Scientist: The target is the ribosomal processing cysteine protease Prp from Thermanaerovibrio: MTRVTFFFKGGLIVGFEAVGHSGAAARGEDVVCAAVSTLLQALELGMIQVVGVKNPDFQVDPRKPLRRMVWGQLEGEGWRVLVETVRLSLKSLASSYPKYIVVSEVERNDLSF

The starting nanobody is: QVQLQESGGGLVQAGGSLRLSCAASGYTISNYDMGWYRQAPGKEREFVAAIYYLGITNYADSVKGRFTISRDNAKNTVYLQMNSLKPEDTAVYYCAAFSLFDISAAYWGQGTQVTVSS

Predicted structure:
């Protein structure tokens, strides 16, 4: 099971964390993992190279495994369209493949930028 | 099958330098996140440095300013330049590759020993 959590602060999405399962993915599950990974990398690419976020808190830990990016509070609307498109796409995947992916949202008023 | 082979380890005096190499076969590194980890005897494997796709780099606090990770896509190789080495840098250094399309998958090299004498 892959768990994707979006972090909210002040009503805005400020980051995400994705945690996969330990060990090798089962057959069939690898297709869902590839779809999740592609969507999250599109989000990362869009934030860094299109929106222009300069210093995100970006972490990868292969032991969990974990992938995390926090971009903080941003101005404008373009980044919100990007984030919502990916979030809704992941929720649609979770609806179709609830055995393999869950999407959550959490308030993180403790995050500092 | 992805395979990683580290090289460039050895014995060096404190204050010295080494350059580690990690040659990849079975895939092209340009689209992977790549990293270096190290394990001292009796300790857990710890993060040293990473170079992510798009060129973002990250370093452990203990090595910032002394170590530099880099990538040569033409040679399919990742490097760790280690300067101002200290005895506490003594460890087995492992190269790792992280799949862009399966966040649950990582590939590890066999490791190369770095020993820093005081």

Colleague: All the structures and binding effects here come from computation rather than measurement.

Scientist: Numbering each chain sequentially, what does I103S do in the binder's CDR3?

Colleague: Ile103 has no reliable contacts, since the starting pose is uncertain. Predicted binding is about the same, so the start remains the incumbent, our best design so far. Ser103 only grazes target Pro65.

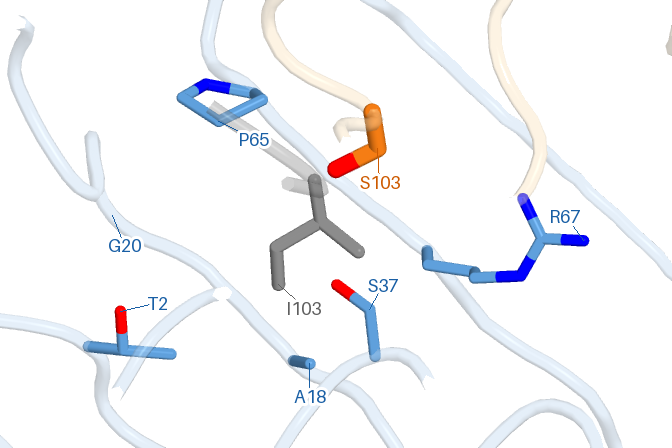
I103S, with the old side chain gray, the new one orange, and target residues including Ser37, Pro65 and Arg67 blue. Each close-up shows one of several predicted models, with close polar atoms joined by dashes; the text counts only contacts that most of the models share.

Scientist: And S104W next door, where serine has no clear partner either?

Colleague: It is expected to make little difference. Even with the large indole ring, the nanobody finds no settled position.

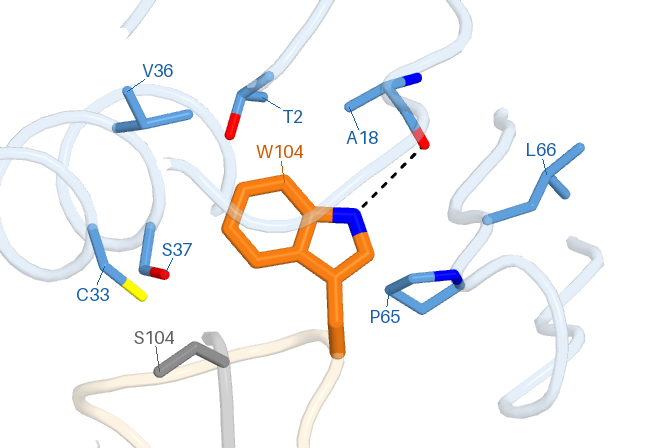
S104W near target Cys33, Val36 and Pro65, with the old binder laid onto the new pose.

Scientist: What about L100Q/I103P, replacing two CDR3 residues whose contacts are also unknown?

Colleague: Predicted binding hardly changes, and the placement stays too uncertain to interpret.

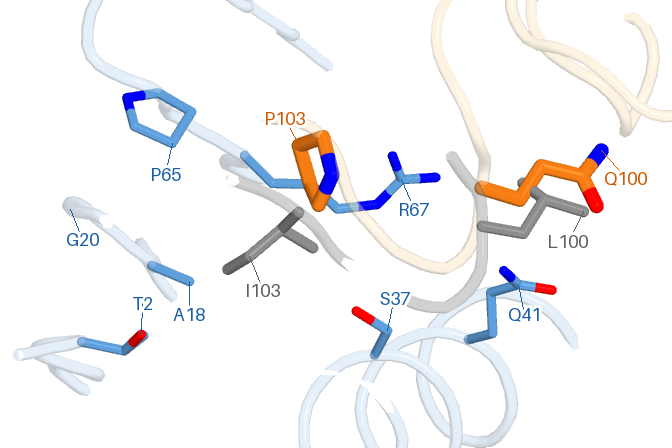
L100Q/I103P near target Ser37, Gln41 and Arg67.

Scientist: F101L swaps a CDR3 ring with no established partner for an aliphatic chain. What happens?

Colleague: The mutation is predicted to be roughly neutral. There is still no dependable pose, and the incumbent stands.

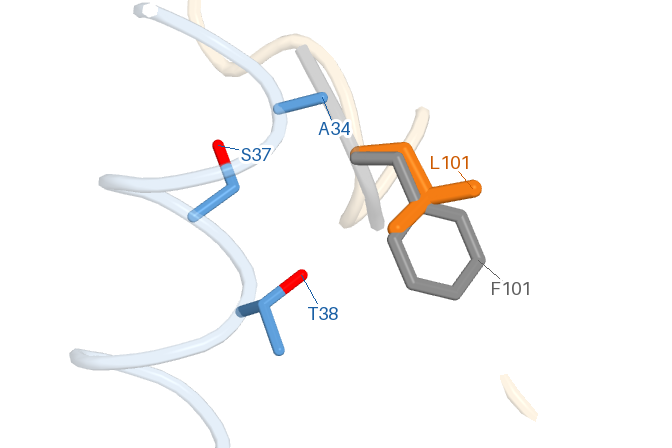
F101L beside target Ala34, Ser37 and Thr38.

Scientist: In CDR2, Tyr52 likewise has no defined contacts. How does Y52H fare?

Colleague: It is predicted to improve binding greatly and becomes the incumbent. His52 hydrogen-bonds to the target's helical Glu44 and rests against its Ile48 and Phe58. The compact imidazole probably suits a site that combines a carboxylate with hydrophobic neighbors.

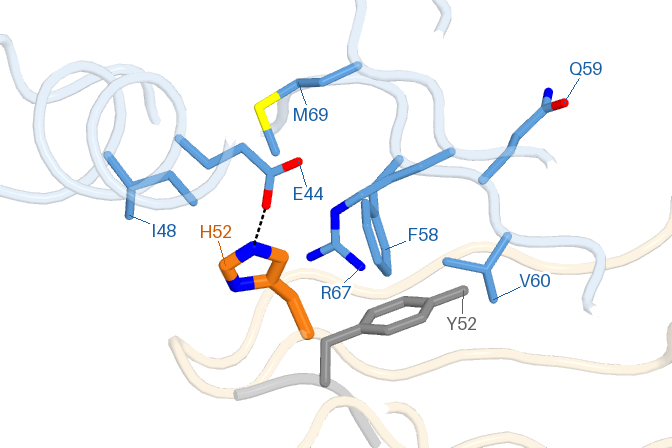
Y52H among target Glu44, Ile48 and Phe58.

Scientist: H52Y/F98Q replaces that Glu44 partner along with CDR3's Phe98, which lies against target Val60 and Pro62. What follows?

Colleague: Predicted binding is far weaker. Tyr52 lies along the target strand from Phe58 to Val60, bonding to its backbone instead of Glu44, while Gln98 keeps only Val60. Losing the glutamate bond may matter, but this design alone cannot separate the mutations.

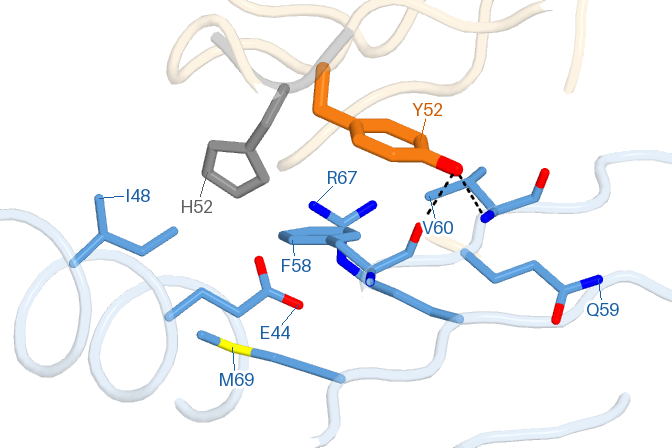
H52Y with target Glu44, Phe58, Gln59 and Val60.

Scientist: Binder Leu100 touches Gln41 on the target's helix. What about L100V?

Colleague: That is expected to help, and it is carried forward. Val100 still touches Gln41. Farther along CDR3, Ile103 and Ser104 now meet target Gly20, and Ser104 hydrogen-bonds to the backbone of target His21. The shorter side chain may let the loop settle closer.

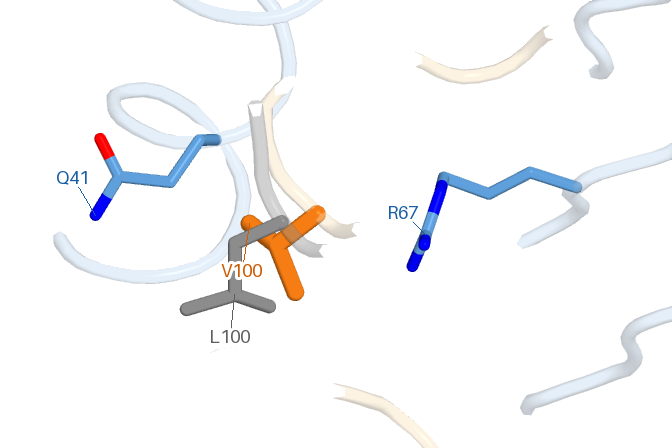
L100V beside target Gln41 and Arg67.

Scientist: And A106I, where the CDR3 alanine sits against target Pro62?

Colleague: It is predicted to impair binding, so alanine stays. Ile106 reaches target Pro65 as well as Pro62, but binder Ile103 and Ser104 lose target Gly20, and binder Phe98 loses target Asp61. The extra bulk seems to displace the rest of the loop.

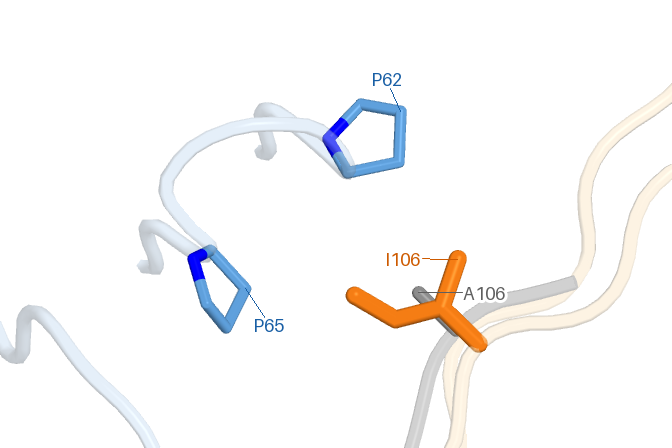
A106I beside target Pro62 and Pro65.

Scientist: CDR2's Leu54 contacts target Leu45, Ile48 and Gln49, while binder Phe98 covers target Val60, Asp61 and Pro62. What does L54Y/F98I do?

Colleague: The pair is expected to hurt badly and is dropped. Tyr54 keeps the same helical partners, but Ile98 loses Asp61, and target Gln41 parts from binder Tyr53 and Val100. The changed shapes may shift both loops, with either mutation possibly responsible.

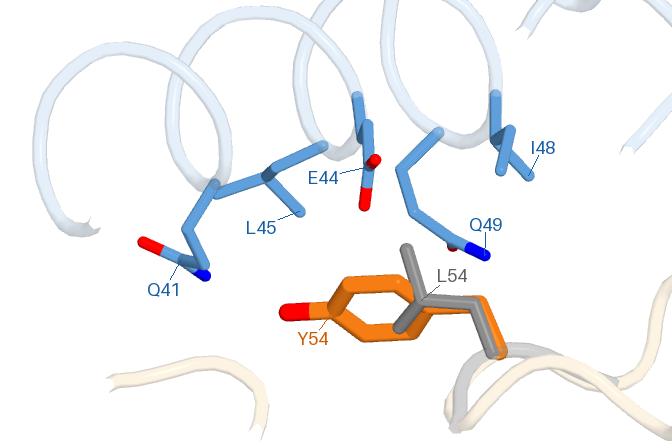
L54Y near target Leu45, Ile48 and Gln49.

Scientist: What about F98Q alone, removing the ring from that Val60 to Pro62 stretch?

Colleague: Predicted binding is essentially unchanged, and the incumbent keeps phenylalanine. Gln98 touches target Val60 and hydrogen-bonds to the backbone of target Leu66, perhaps offsetting the lost ring contacts. That points to H52Y as the likelier problem in H52Y/F98Q.

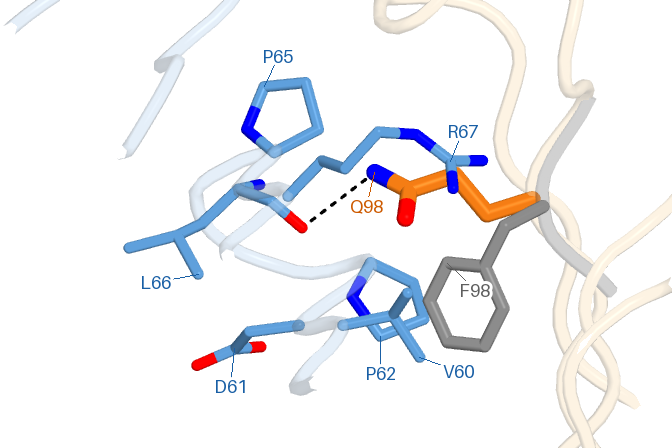
F98Q with target Val60, Pro62 and Leu66.

Scientist: CDR3's Ser99 hydrogen-bonds through its backbone to target Arg67. How does S99T fare?

Colleague: It is predicted to impair binding severely, so serine stays. Thr99 makes no lasting target contact, binder Ile103 loses target Gly20, and binder Ala50 loses target Phe58. Threonine adds just a methyl group, but branching so near the backbone may disturb the loop's shape.

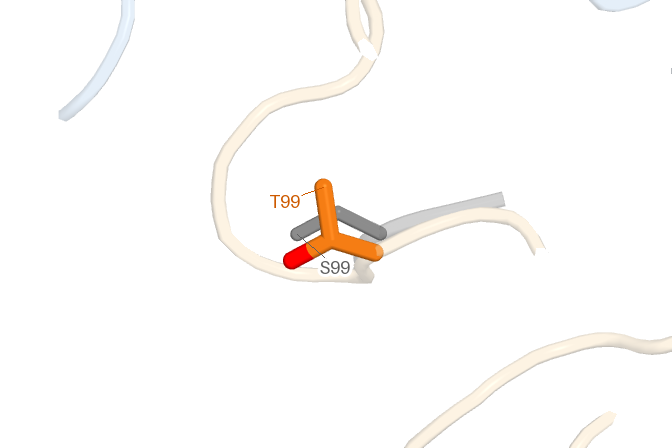
S99T, with no target residue close enough to be drawn.

Scientist: Y53W/F98M changes CDR2's Tyr53, which hydrogen-bonds to target Gln41, and the ring over target Val60 to Pro62. What is the result?

Colleague: Predicted binding is stronger, and both mutations enter the incumbent. Trp53 lies against target Gln41 and Leu45 and hydrogen-bonds to Glu44. Met98 retains Val60 and Pro62, while binder His52 gains target Met69. Binder Asp33 also no longer sits close to the like-charged Glu44. An indole plausibly suits this helix by offering both a broad face and a hydrogen-bond donor, though neither mutation can take sole credit.

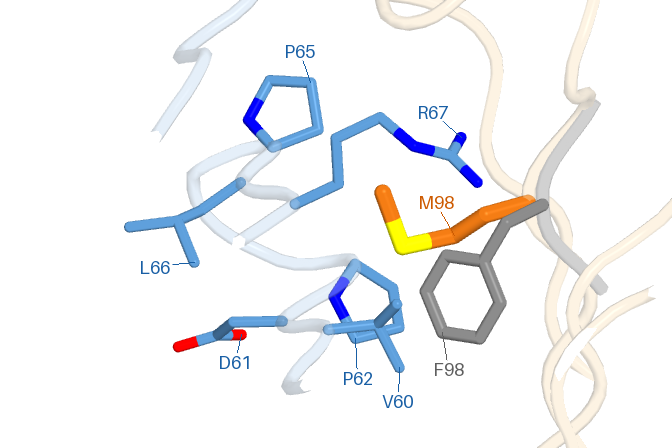
F98M near target Val60, Asp61 and Pro62.

Scientist: Binder Leu54 now touches target Leu45 and Ile48. What about L54F?

Colleague: That is expected to hurt, and leucine remains. Phe54 adds target Gln49, but binder His52 fits less closely against target Glu44, and binder Ile103 loses target Gly20. The larger ring may gain its contact at the expense of the overall fit.

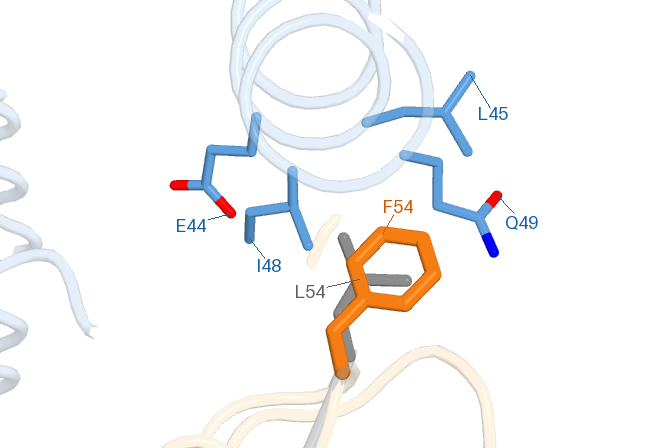
L54F beside target Leu45, Ile48 and Gln49.

Scientist: Binder Met98 touches target Val60 and Pro62, while Ser104 nestles against the target's Gly20 and His21, hydrogen-bonding to the latter. What does M98Y/S104W do?

Colleague: Predicted binding is much weaker, so neither is kept. Tyr98 has methionine's partners, and Trp104 spreads onto target Thr2, Ala18, Cys33 and Pro65. However, the hydrogen bonds to His21 vanish, as does the one from binder Trp53 to target Glu44. Broader contact apparently cannot replace those bonds, although the blame cannot be divided.

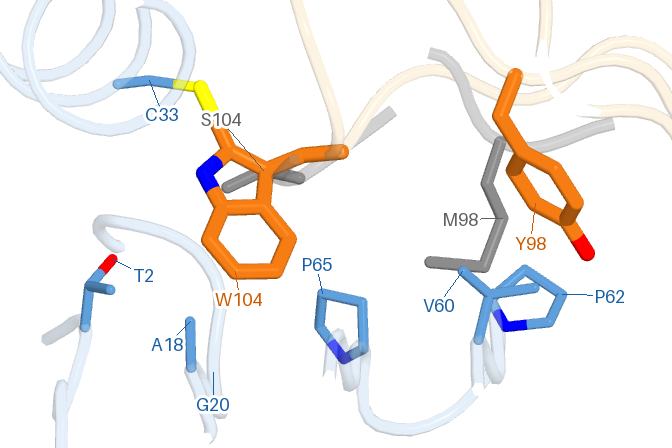
M98Y/S104W with target Gly20, Cys33, Val60 and Pro62.

Scientist: In CDR3, Ala96 touches target Pro62 and Phe101 touches target Gln41. How about A96I/F101T?

Colleague: This design is predicted to improve binding and becomes the incumbent. Ile96 stays on Pro62, Thr101 only brushes target Ala34, Ser37 and Gln41, and binder Met98 gains a backbone hydrogen bond to target Arg67. Fuller contact with the proline, removal of a bulky ring, or both could be responsible.

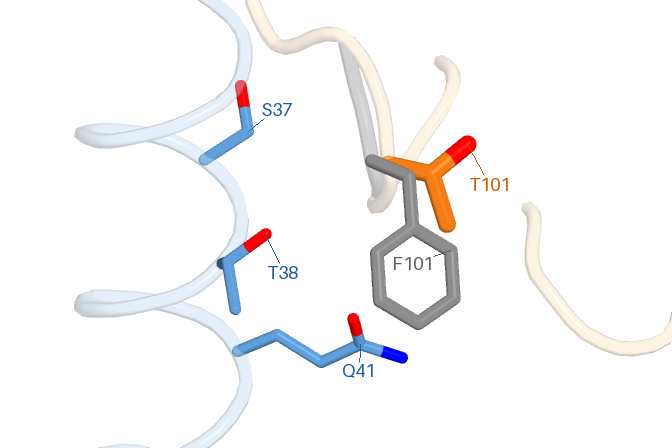
F101T near target Ser37, Thr38 and Gln41.

Scientist: Binder His52 now bonds to target Glu44 and touches Phe58 and Met69. What does H52Y do by itself?

Colleague: It is expected to hurt greatly, so histidine stays. Tyr52 again trades Glu44 for the backbone of target Phe58, and binder Met98 and Ser99 lose their backbone bonds to target Arg67. Tyrosine is probably too long to take histidine's place without shifting the interface.

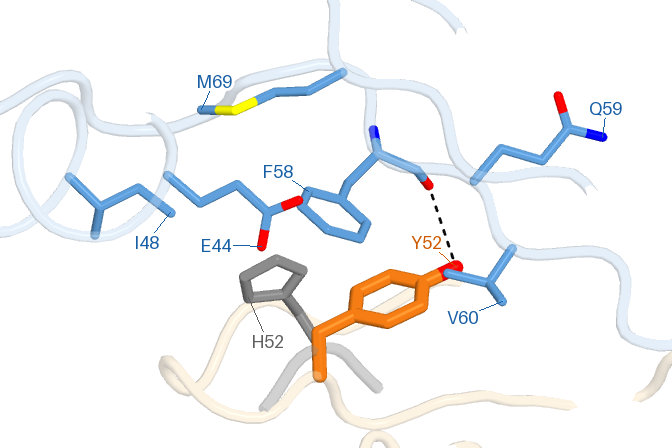
H52Y among target Glu44, Phe58, Val60 and Met69.

Scientist: The binder's Asn58, in CDR2, hydrogen-bonds to the backbone of the target's Phe58. And N58F?

Colleague: Predicted binding is weaker, and the incumbent holds. The new ring lies along target Asp57, Phe58 and Gln59 but cannot make that bond. This strand's exposed backbone seems to prefer a polar partner.

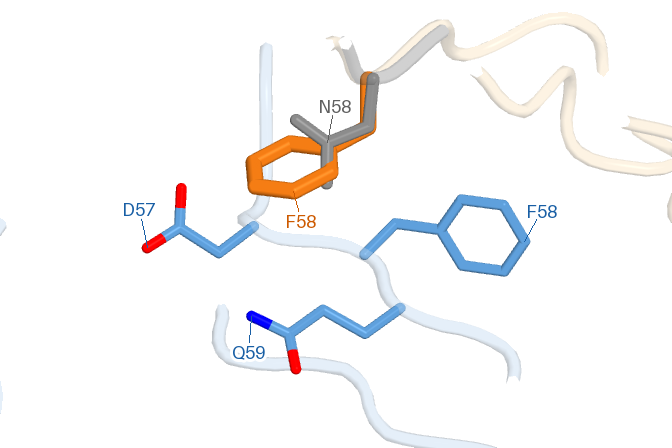
Binder mutation N58F beside target Asp57, Phe58 and Gln59.

Scientist: What about I56H, where the CDR2 isoleucine contacts target Ile48 and Pro56?

Colleague: Little change in binding is predicted, so isoleucine stays. His56 keeps those partners, adds target Lys54 and Phe58, and bonds to the Lys54 backbone, while binder Asp33 loses Phe58. The contacts do not clearly explain why the additions bring no benefit.

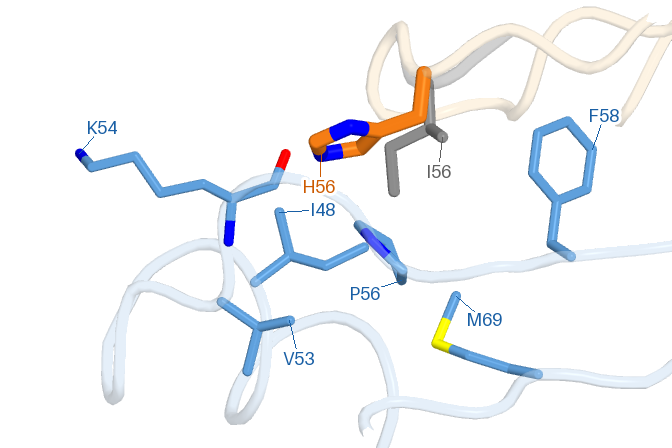
I56H near target Ile48, Lys54, Pro56 and Phe58.

Scientist: Binder Leu54 rests on target Leu45 and Ile48. Binder Ile103 touches target Gly20, Ser37 and Arg67, with a backbone bond to Ser37. How does L54Y/I103V fare?

Colleague: The pair is predicted to impair binding and is not kept. Tyr54 adds target Gln49, Val103 holds only Ser37, and binder Asp33 again approaches target Glu44. Shorter reach at 103, bulk at 54 and charge repulsion could each contribute.

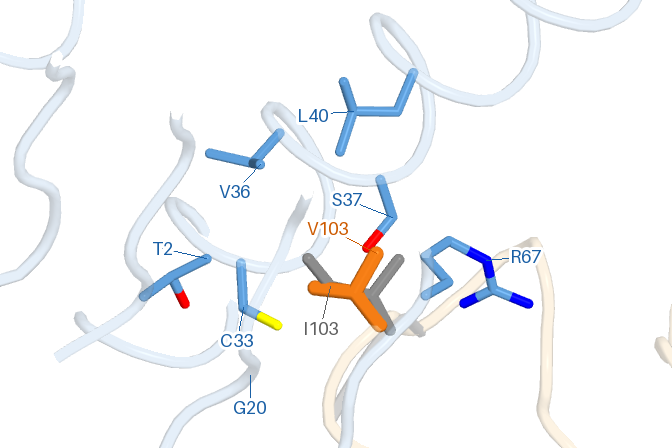
I103V with target Gly20, Ser37 and Arg67.

Scientist: Which design is best overall?

Colleague: The one carrying Y52H/Y53W/A96I/F98M/L100V/F101T. Its predicted binding is far stronger than the start's, and its interface is modelled with confidence: QVQLQESGGGLVQAGGSLRLSCAASGYTISNYDMGWYRQAPGKEREFVAAIHWLGITNYADSVKGRFTISRDNAKNTVYLQMNSLKPEDTAVYYCIAMSVTDISAAYWGQGTQVTVSS

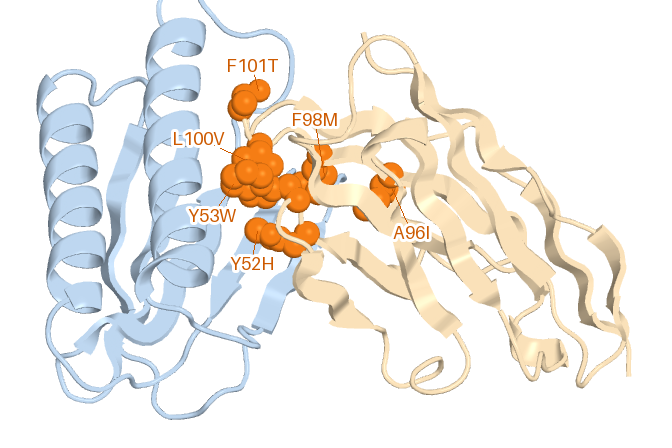
The final complex, with the target pale blue, the binder pale orange, and side chains that differ from the start as orange spheres.

Scientist: So what does this target want from a binder?

Colleague: In CDR2, the predictions most clearly favor His52, a compact hydrogen-bonding partner for target Glu44. Binder Trp53 shares that glutamate and, with Leu54, covers the helix's hydrophobic face, while polar Asn58 meets the target's strand backbone. Position 56 accepts isoleucine or histidine.

In CDR3, they favor modest side chains that appear to let the loop lie close: Ser99 with its backbone bonded to target Arg67, Val100 against target Gln41, and Ala106 by target Pro62. The best design also keeps Ile103 reaching target Gly20 and Ser104 bonded to target His21. Its Ile96 and Met98 join framework Tyr37 and Trp108 around Pro62, and its Asp33 forms a salt bridge with Arg67. Trp53, Ile96, Met98 and Thr101 are supported only as members of pairs.

The predictions argue against tyrosine at 52, threonine at 99, isoleucine at 106 and phenylalanine at 54 or 58, and less directly against tyrosine at 54. Here, a larger side chain that touches more of the target is a poor trade when it costs existing hydrogen bonds or loosens CDR3's fit.